The starting design was a nanobody directed at a DUF4936 family protein from Craterilacuibacter, of which the sequence here may be a single domain. It lay along a target helix and reached a neighbouring strand with CDR3. Structures and outcomes alike were computed, not measured in an assay.

Target: MTSLYIYYRPPQATAKLAQKISAMQAALAQESGIQGQLLRRCDDANTWMEVYPGIKQREVFGQALAQLLACHGLDEACGERHAEWFEYWPLEGTED

Starting design: EVQLVESGGGLVQPGGSLRLSCAASDYAVSKYVNGWYRQAPGKGREFVAAISAFGSTLYADSVKGRFTISRDNSKNTVYLQMNSLRAEDTAVYYCAALDIGTIFKWYWGQGTQVTVSS

The two are predicted to dock like this:
């Protein structure tokens, strides 16, 4: 299982843009079962992060996200979208 | 580098049909999300259609049931079949590809003009 973290600095970091991203995330959750989050950096409100946890197939999810970005008119609105893929690290049963 | 070349635009009467082609080089269309966008004079670029690597399609509401996006992997080409054309479909049509690697980056063609006029 993996999580996808996407961060960027939108040229216009507006509430309207955040609402469009939230709407895209809701559509993606309906299609994929994965509810994304949209976060702002605490020390820089113009740096945003999208988080998508519990992805089983990276390529399938990435393709679905890409299609919805296009459909919702988010193709250039975010600026460069930097993507980082992290795998779950099961740290079970270890006691010091 | 990713290159996209559109063709198939032209002048057509209302109710007519056109088929746009987007020939891709330096990437496999089967690996990217491919799409079509359009821009009418004095307006912003708007989404028309997209096709995923797995064949899933999405359309703008304004073209649903009239336009069909498709792909031929053996020719490395993406198509847009446009039926029942209307005056409001007049625009420059752009082919686009989205790389979902470490940067979600859009690549654009140069555009092809579609004019729907009596």
């Amino acid at each position: 299982m993996t999580s996808l973290y996407i961060y960027y600095r939108p040229p216009q970091a507006t509430a309207k843009l955040a609402q469009k991203i939230s709407a895209m995330q809701a559509a993606l959750a309906q299609e994929s079962g994965i509810q994304g989050q949209l976060l702002r950096r605490c020390d820089d409100a113009n740096t945003w992060m999208e988080v998508y946890p519990g992805i089983k197939q990276r390529e399938v999810f990435g393709q679905a996200l890409a299609q919805l970005l296009a459909c919702h008119g988010l193709d250039e609105a975010c600026g460069e979208r930097h993507a980082e893929w992290f795998e779950y690290w099961p740290l079970e049963g270890t006691e010091d | 580098e990713v290159q996209l070349v559109e063709s198939g635009g032209g002048l057509v009467q209302p109710g007519g049909s056109l088929r746009l082609s987007c020939a891709a080089s330096d990437y496999a269309v089967s690996k990217y999300v491919n799409g079509w966008y359009r821009q009418a004079p004095g307006k912003g670029r708007e989404f028309v259609a997209a096709i995923s690597a797995f064949g899933s399609t999405l359309y703008a509401d304004s073209v649903k049931g009239r336009f069909t996006i498709s792909r031929d992997n053996s020719k490395n080409t993406v198509y847009l079949q446009m039926n029942s054309l209307r005056a409001e479909d007049t625009a420059v049509y752009y082919c686009a590809a989205l790389d979902i690697g470490t940067i979600f980056k859009w690549y654009w063609g140069q555009g092809t003009q579609v004019t729907v006029s009596s």

Numbering runs sequentially along each chain, not by an antibody scheme, and every swap was in the binder. CDR1 and CDR2 gathered around target Q63 and Q67, while framework Y37 and F47 covered target A70. CDR3 made backbone hydrogen bonds with target R81 and A83 and set F104 between helix and strand. Framework R45 formed a salt bridge with target E76.

The L98→K mutant, set against the starting design, was predicted to be a weaker binder. In CDR3, L98 had rested on target A66, and with lysine the complex could not be placed reliably. A charged amine was probably a poor partner for alanine's methyl group.

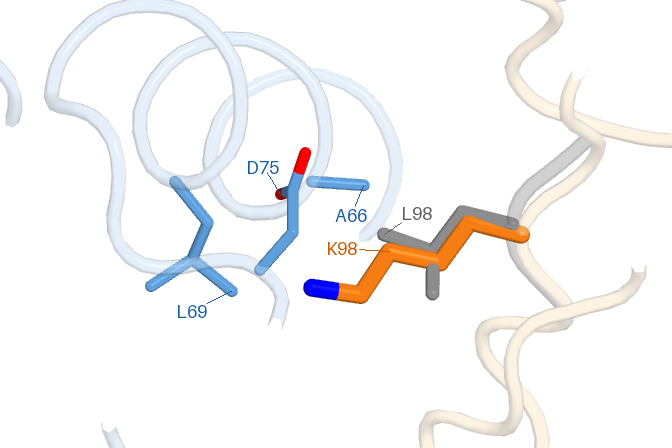
L98→K near target A66, L69 and D75, with the old side chain gray, the new one orange and target residues blue. Throughout, dashed lines are the polar contacts of just the one model drawn; a bond that most other predictions lack is treated as absent in the text.

In the F54→V/T102→I/I103→R mutant, predicted recognition of the target was poorer than in the starting design. F54 in CDR2 had covered target E59, V60 and Q63. In CDR3, T102 had paired its backbone with target A83, and I103 had leaned on target H82. No dependable arrangement emerged, and the cost could not be divided among the smaller side chain, the lost hydroxyl and the added charge.

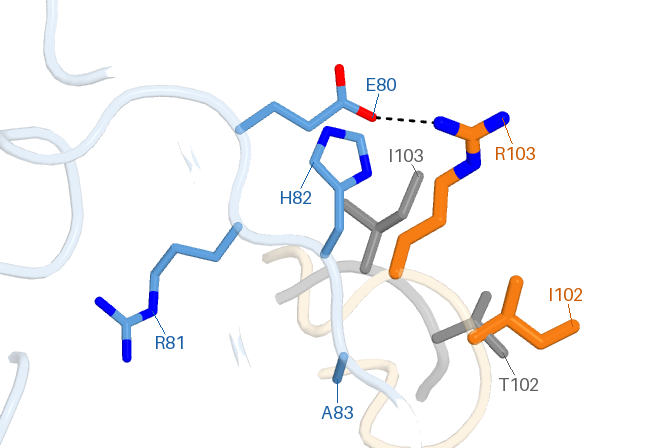
T102→I and I103→R beside target E80, R81, H82 and A83.

Given T102→D, predicted binding rose, and this mutant became the running best. Aspartate kept the backbone hydrogen bond to target A83, and binder Y37 gained one to the backbone of target A70. The carboxylate had no evident partner, so any benefit may have been indirect, through how the loop sat.

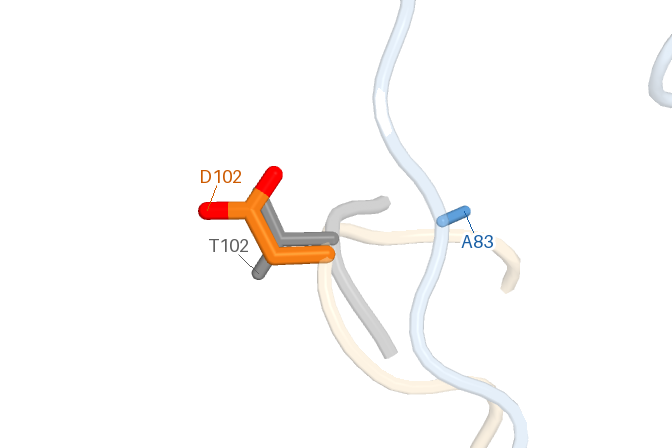
T102→D beside target A83.

With L98→R, predicted binding suffered badly against the running best. Leucine's contact with target A66 gave way to an uncertain complex. As with lysine, a long, charged side chain seemed unsuited to this nonpolar spot, even with target D75 nearby.

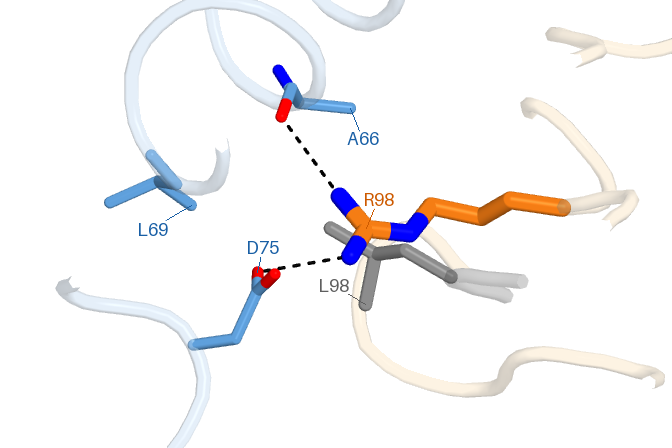
L98→R near target A66, L69 and D75.

When V33→Y was modeled, the complex was greatly destabilized relative to the running best. V33 in CDR1 had fitted against target Q63, A66 and Q67. The tyrosine mutant had no trustworthy placement, plausibly because the ring needed more room than the helix face allowed.

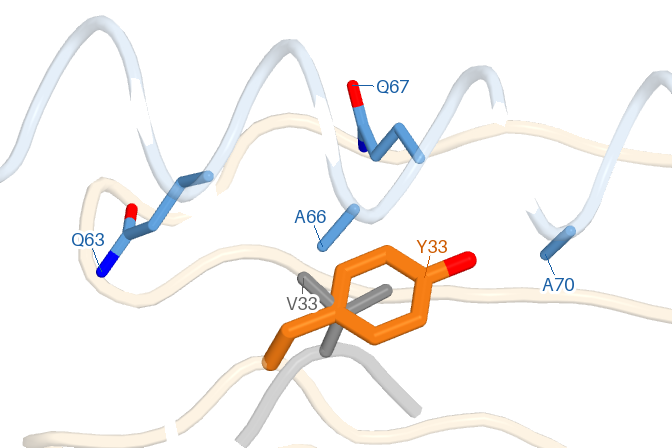
V33→Y with target Q63, A66, Q67 and A70.

The F54→Y mutant, set against the running best, was a weaker binder in the prediction. Only a hydroxyl had been added to the ring lying over target E59, V60 and Q63, yet the binding mode became uncertain. The hydroxyl may have been crowded, or shielded from water without a hydrogen-bond partner.

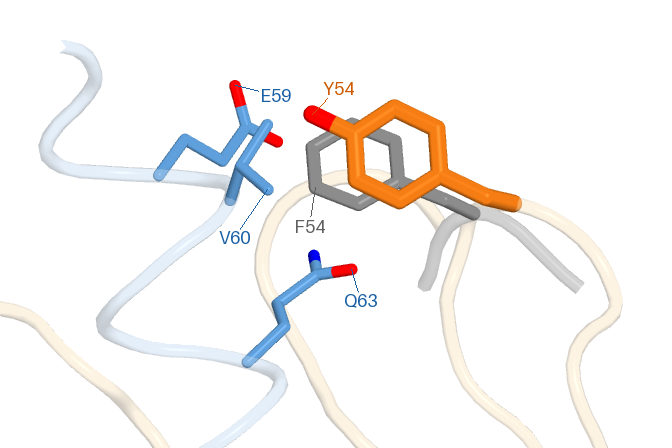
F54→Y with target E59, V60 and Q63.

In the S56→G/T57→V/L58→D/F104→E mutant, computed recognition was far poorer than in the running best. In CDR2, S56 had hydrogen-bonded to target Q67, T57 had grazed it, and L58 had lain against target Q67 and C71. F104 had nestled among target I6, L65, L69, R81 and A83. The mutant found no settled position. A carboxylate in that largely hydrophobic pocket was a likely liability, though no swap was tested alone.

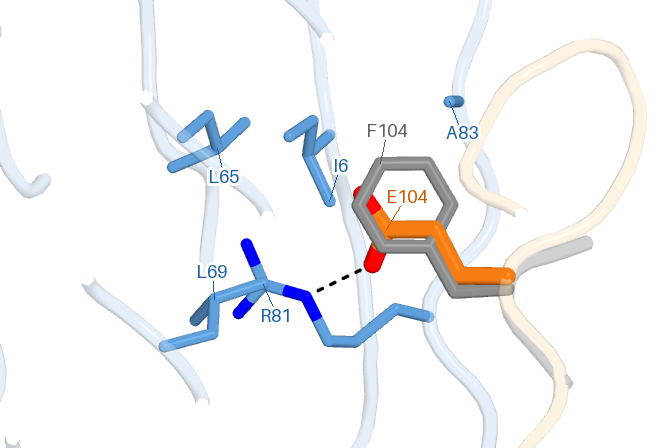
F104→E among target I6, L65, L69, R81 and A83.

Given A53→N/D102→A/I103→K, predicted binding dropped far below the running best. A53 in CDR2 had sat close against target Q63 and hydrogen-bonded to it through the backbone. D102 had paired with target A83, and I103 had contacted target E80 and H82. The resulting geometry was too uncertain to read. Crowding at the helix or a disturbed strand pairing could each have contributed.

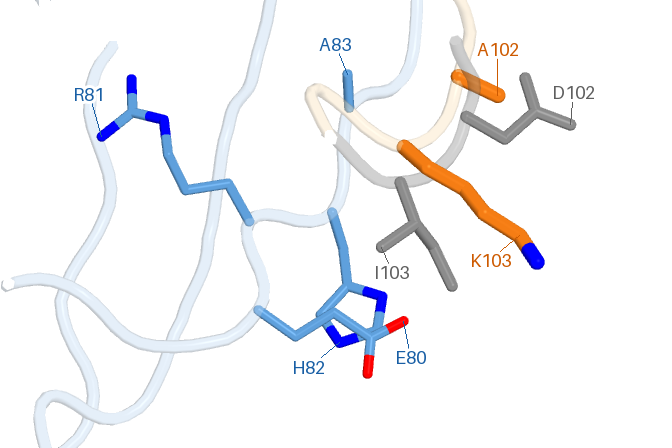
D102→A and I103→K beside target E80, R81, H82 and A83.

With S52→L/F54→M/S56→D, predicted binding suffered heavily against the running best. S52 and S56 had both met target Q67, and F54 had covered target E59, V60 and Q63. Bulk, flexibility and charge entered CDR2 together, and no reliable complex remained to show which mattered.

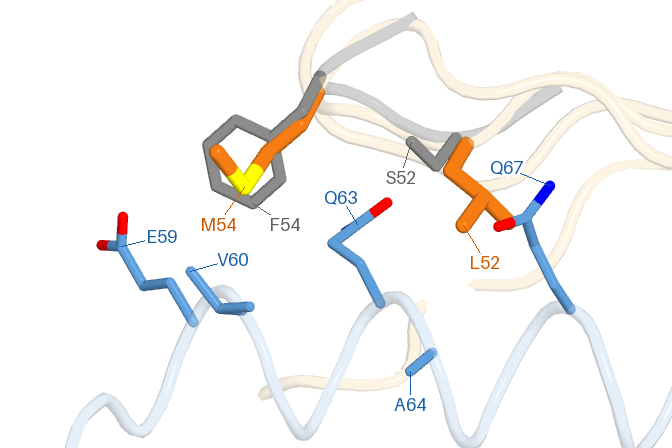
S52→L and F54→M, laid onto the earlier design's pose, with target E59, V60, Q63, A64 and Q67.

When L58→K was modeled, the complex was stabilized, and this mutant became the running best. Leucine had contacted target Q67 and C71. Lysine lay along target Q67 and L68 and formed a salt bridge with target E31. Its hydrocarbon stem apparently replaced leucine's packing while its amine reached an acid that leucine could not use.

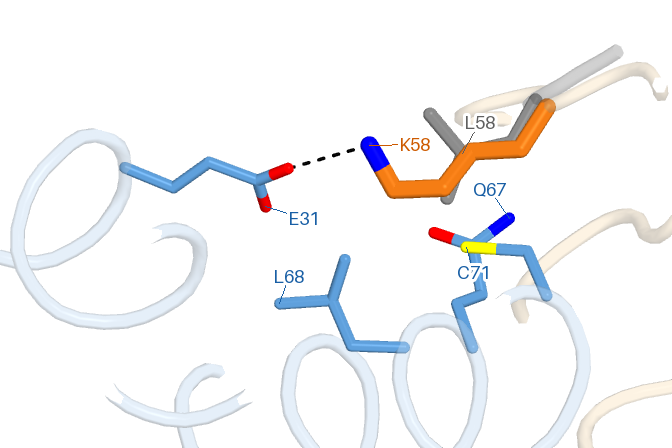
L58→K with target E31, Q67, L68 and C71.

The V33→I mutant, set against the running best, was expected to bind more weakly. Isoleucine met the same target residues, Q63, A66 and Q67. Binder I100 gained contact with target Q63, but binder Y37 lost its hydrogen bond to target A70. Together with the tyrosine result, this suggested little room for anything larger than valine.

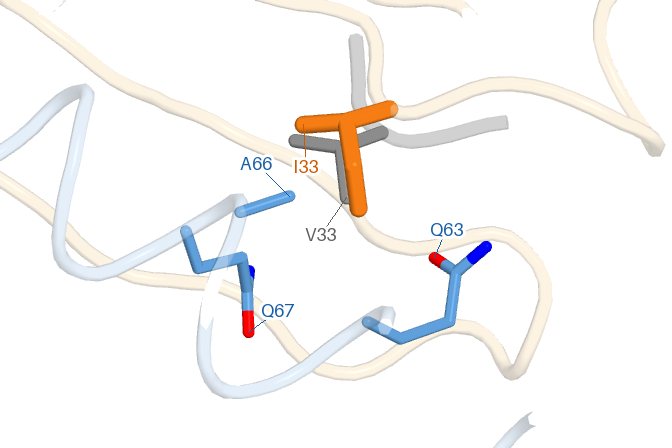
V33→I with target Q63, A66 and Q67.

In the S52→T/T57→P/D99→V/D102→S mutant, predicted recognition improved, making it the running best. T52 kept serine's contacts with target Q63 and Q67, P57 still only brushed target Q67, and CDR3 position 99 had no lasting target contact before or after. S102 preserved the backbone bond to target A83, so aspartate was not essential there.

Elsewhere, binder I100 gained contact with target Q63. Binder V33 lost contact with target Q67, binder A53 stopped resting against target Q63, and binder Y37 lost its bond to target A70. These shifts did not explain the gain, and no single swap could be credited.

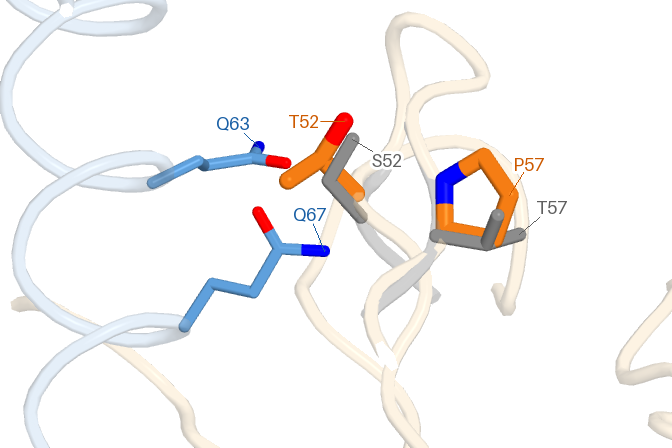
S52→T and T57→P beside target Q63 and Q67.

Given Y32→N, predicted binding stayed about level with the running best, and the swap was not kept. Either side chain at this CDR1 position merely skimmed target Q63, so the ring seemed to add little.

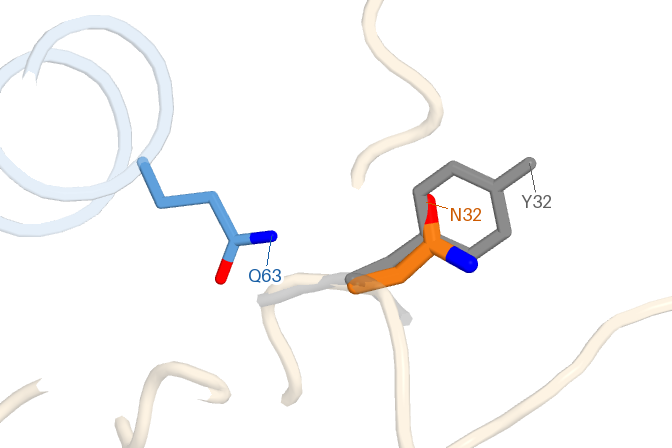
Y32→N near target Q63.

With L98→I/F104→I/W106→F, predicted binding improved, and this mutant became the running best. I98 stayed on target A66. I104 lost contact with target L65 but retained target I6, L69, R81 and A83, including the backbone bond to R81. Also in CDR3, F106 gave up tryptophan's hydrogen bond to the backbone of target D75, kept contact with target A70 and D75, and added target L69.

Binder V33 regained target Q67, and binder I100 moved from target Q63 to A66. Binder Y37 left target D75 and recovered its bond to target A70. The slimmer hydrophobic set may have let the loop settle closer to the helix, though the swaps were only tested together.

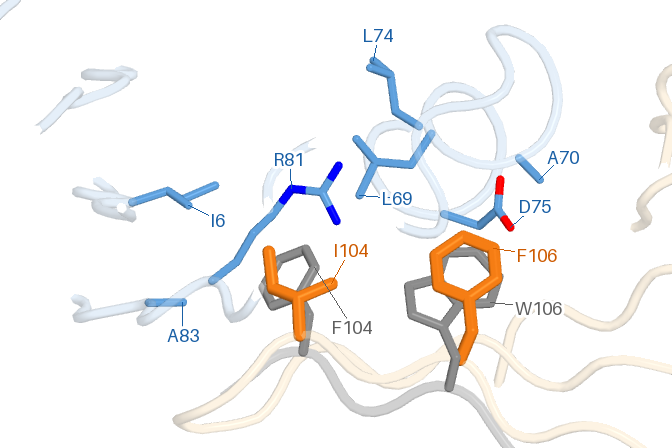
F104→I and W106→F with target I6, L69, A70, L74, D75, R81 and A83.

When Y32→N was modeled on this new running best, the complex was essentially unaffected, and tyrosine stayed. Contact with target Q63 was again marginal. Binder I103 lost target E80 and binder I104 lost target I6 and L69, without an evident cost.

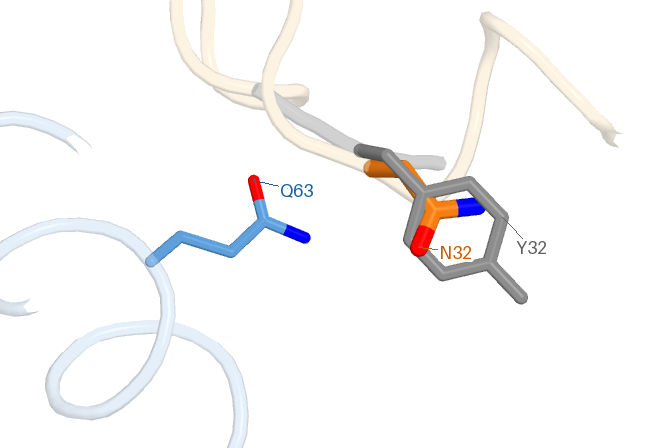
Y32→N beside target Q63.

The K105→R mutant, set against the running best, was predicted to be a roughly equivalent binder and was not carried forward. Neither side chain at this CDR3 position held a steady target contact. Binder R45 lost its salt bridge with target E76, which hinted that this pair was not decisive.

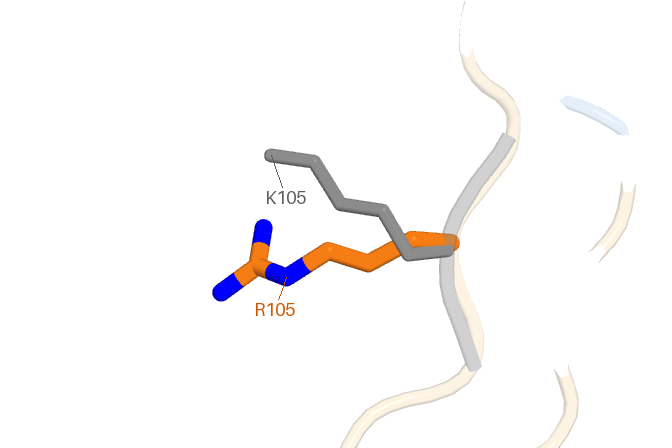
K105→R, with no target residue close enough to be drawn.

The best design overall was the L98→I/F104→I/W106→F mutant, which also carried S52→T/T57→P/L58→K/D99→V and serine in place of the original T102. It was predicted to bind far better than the start, with a confidently modeled interface.

Final design: EVQLVESGGGLVQPGGSLRLSCAASDYAVSKYVNGWYRQAPGKGREFVAAITAFGSPKYADSVKGRFTISRDNSKNTVYLQMNSLRAEDTAVYYCAAIVIGSIIKFYWGQGTQVTVSS

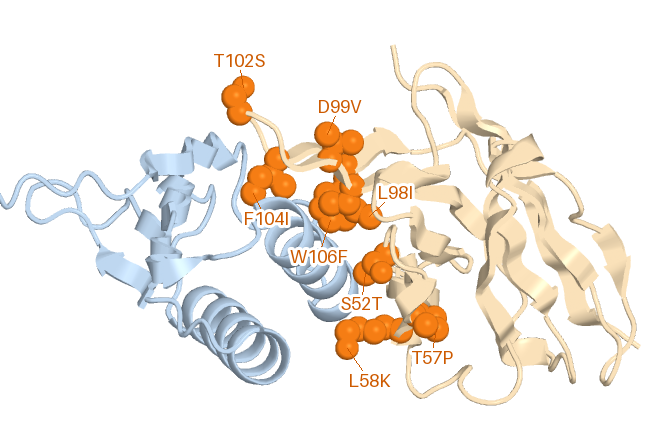
The final complex, with the target pale blue, the binder pale orange and side chains that differ from the start as orange spheres.

Taken together, the predictions favored a close, mostly nonpolar fit along the target helix from E59 to C71. On the binder, that meant valine at 33, leucine or isoleucine at 98 against target A66, and phenylalanine at 54 over target V60. Small residues at 52, 53 and 56 accompanied hydrogen bonding from CDR2 to target Q63 and Q67, and framework Y37 and F47 covered target A70. Lysine at 58, reaching target E31, was the clearest gain traceable to a new side-chain contact.

At the target strand, the favored designs paired the backbones of binder 102 and 104 with target A83 and R81. They had a small polar residue at 102, isoleucine at 103, and hydrophobic side chains at 104 and 106 near target L69, with isoleucine and phenylalanine in the best combination. Binder 32 and 105 tolerated the swaps tried. The predictions disfavored positive charge at 98, extra bulk at 33 and a ring hydroxyl at 54. Charge at 56, 103 or 104 and an acid at 58 appeared only in losing combinations, so the case against them was less certain.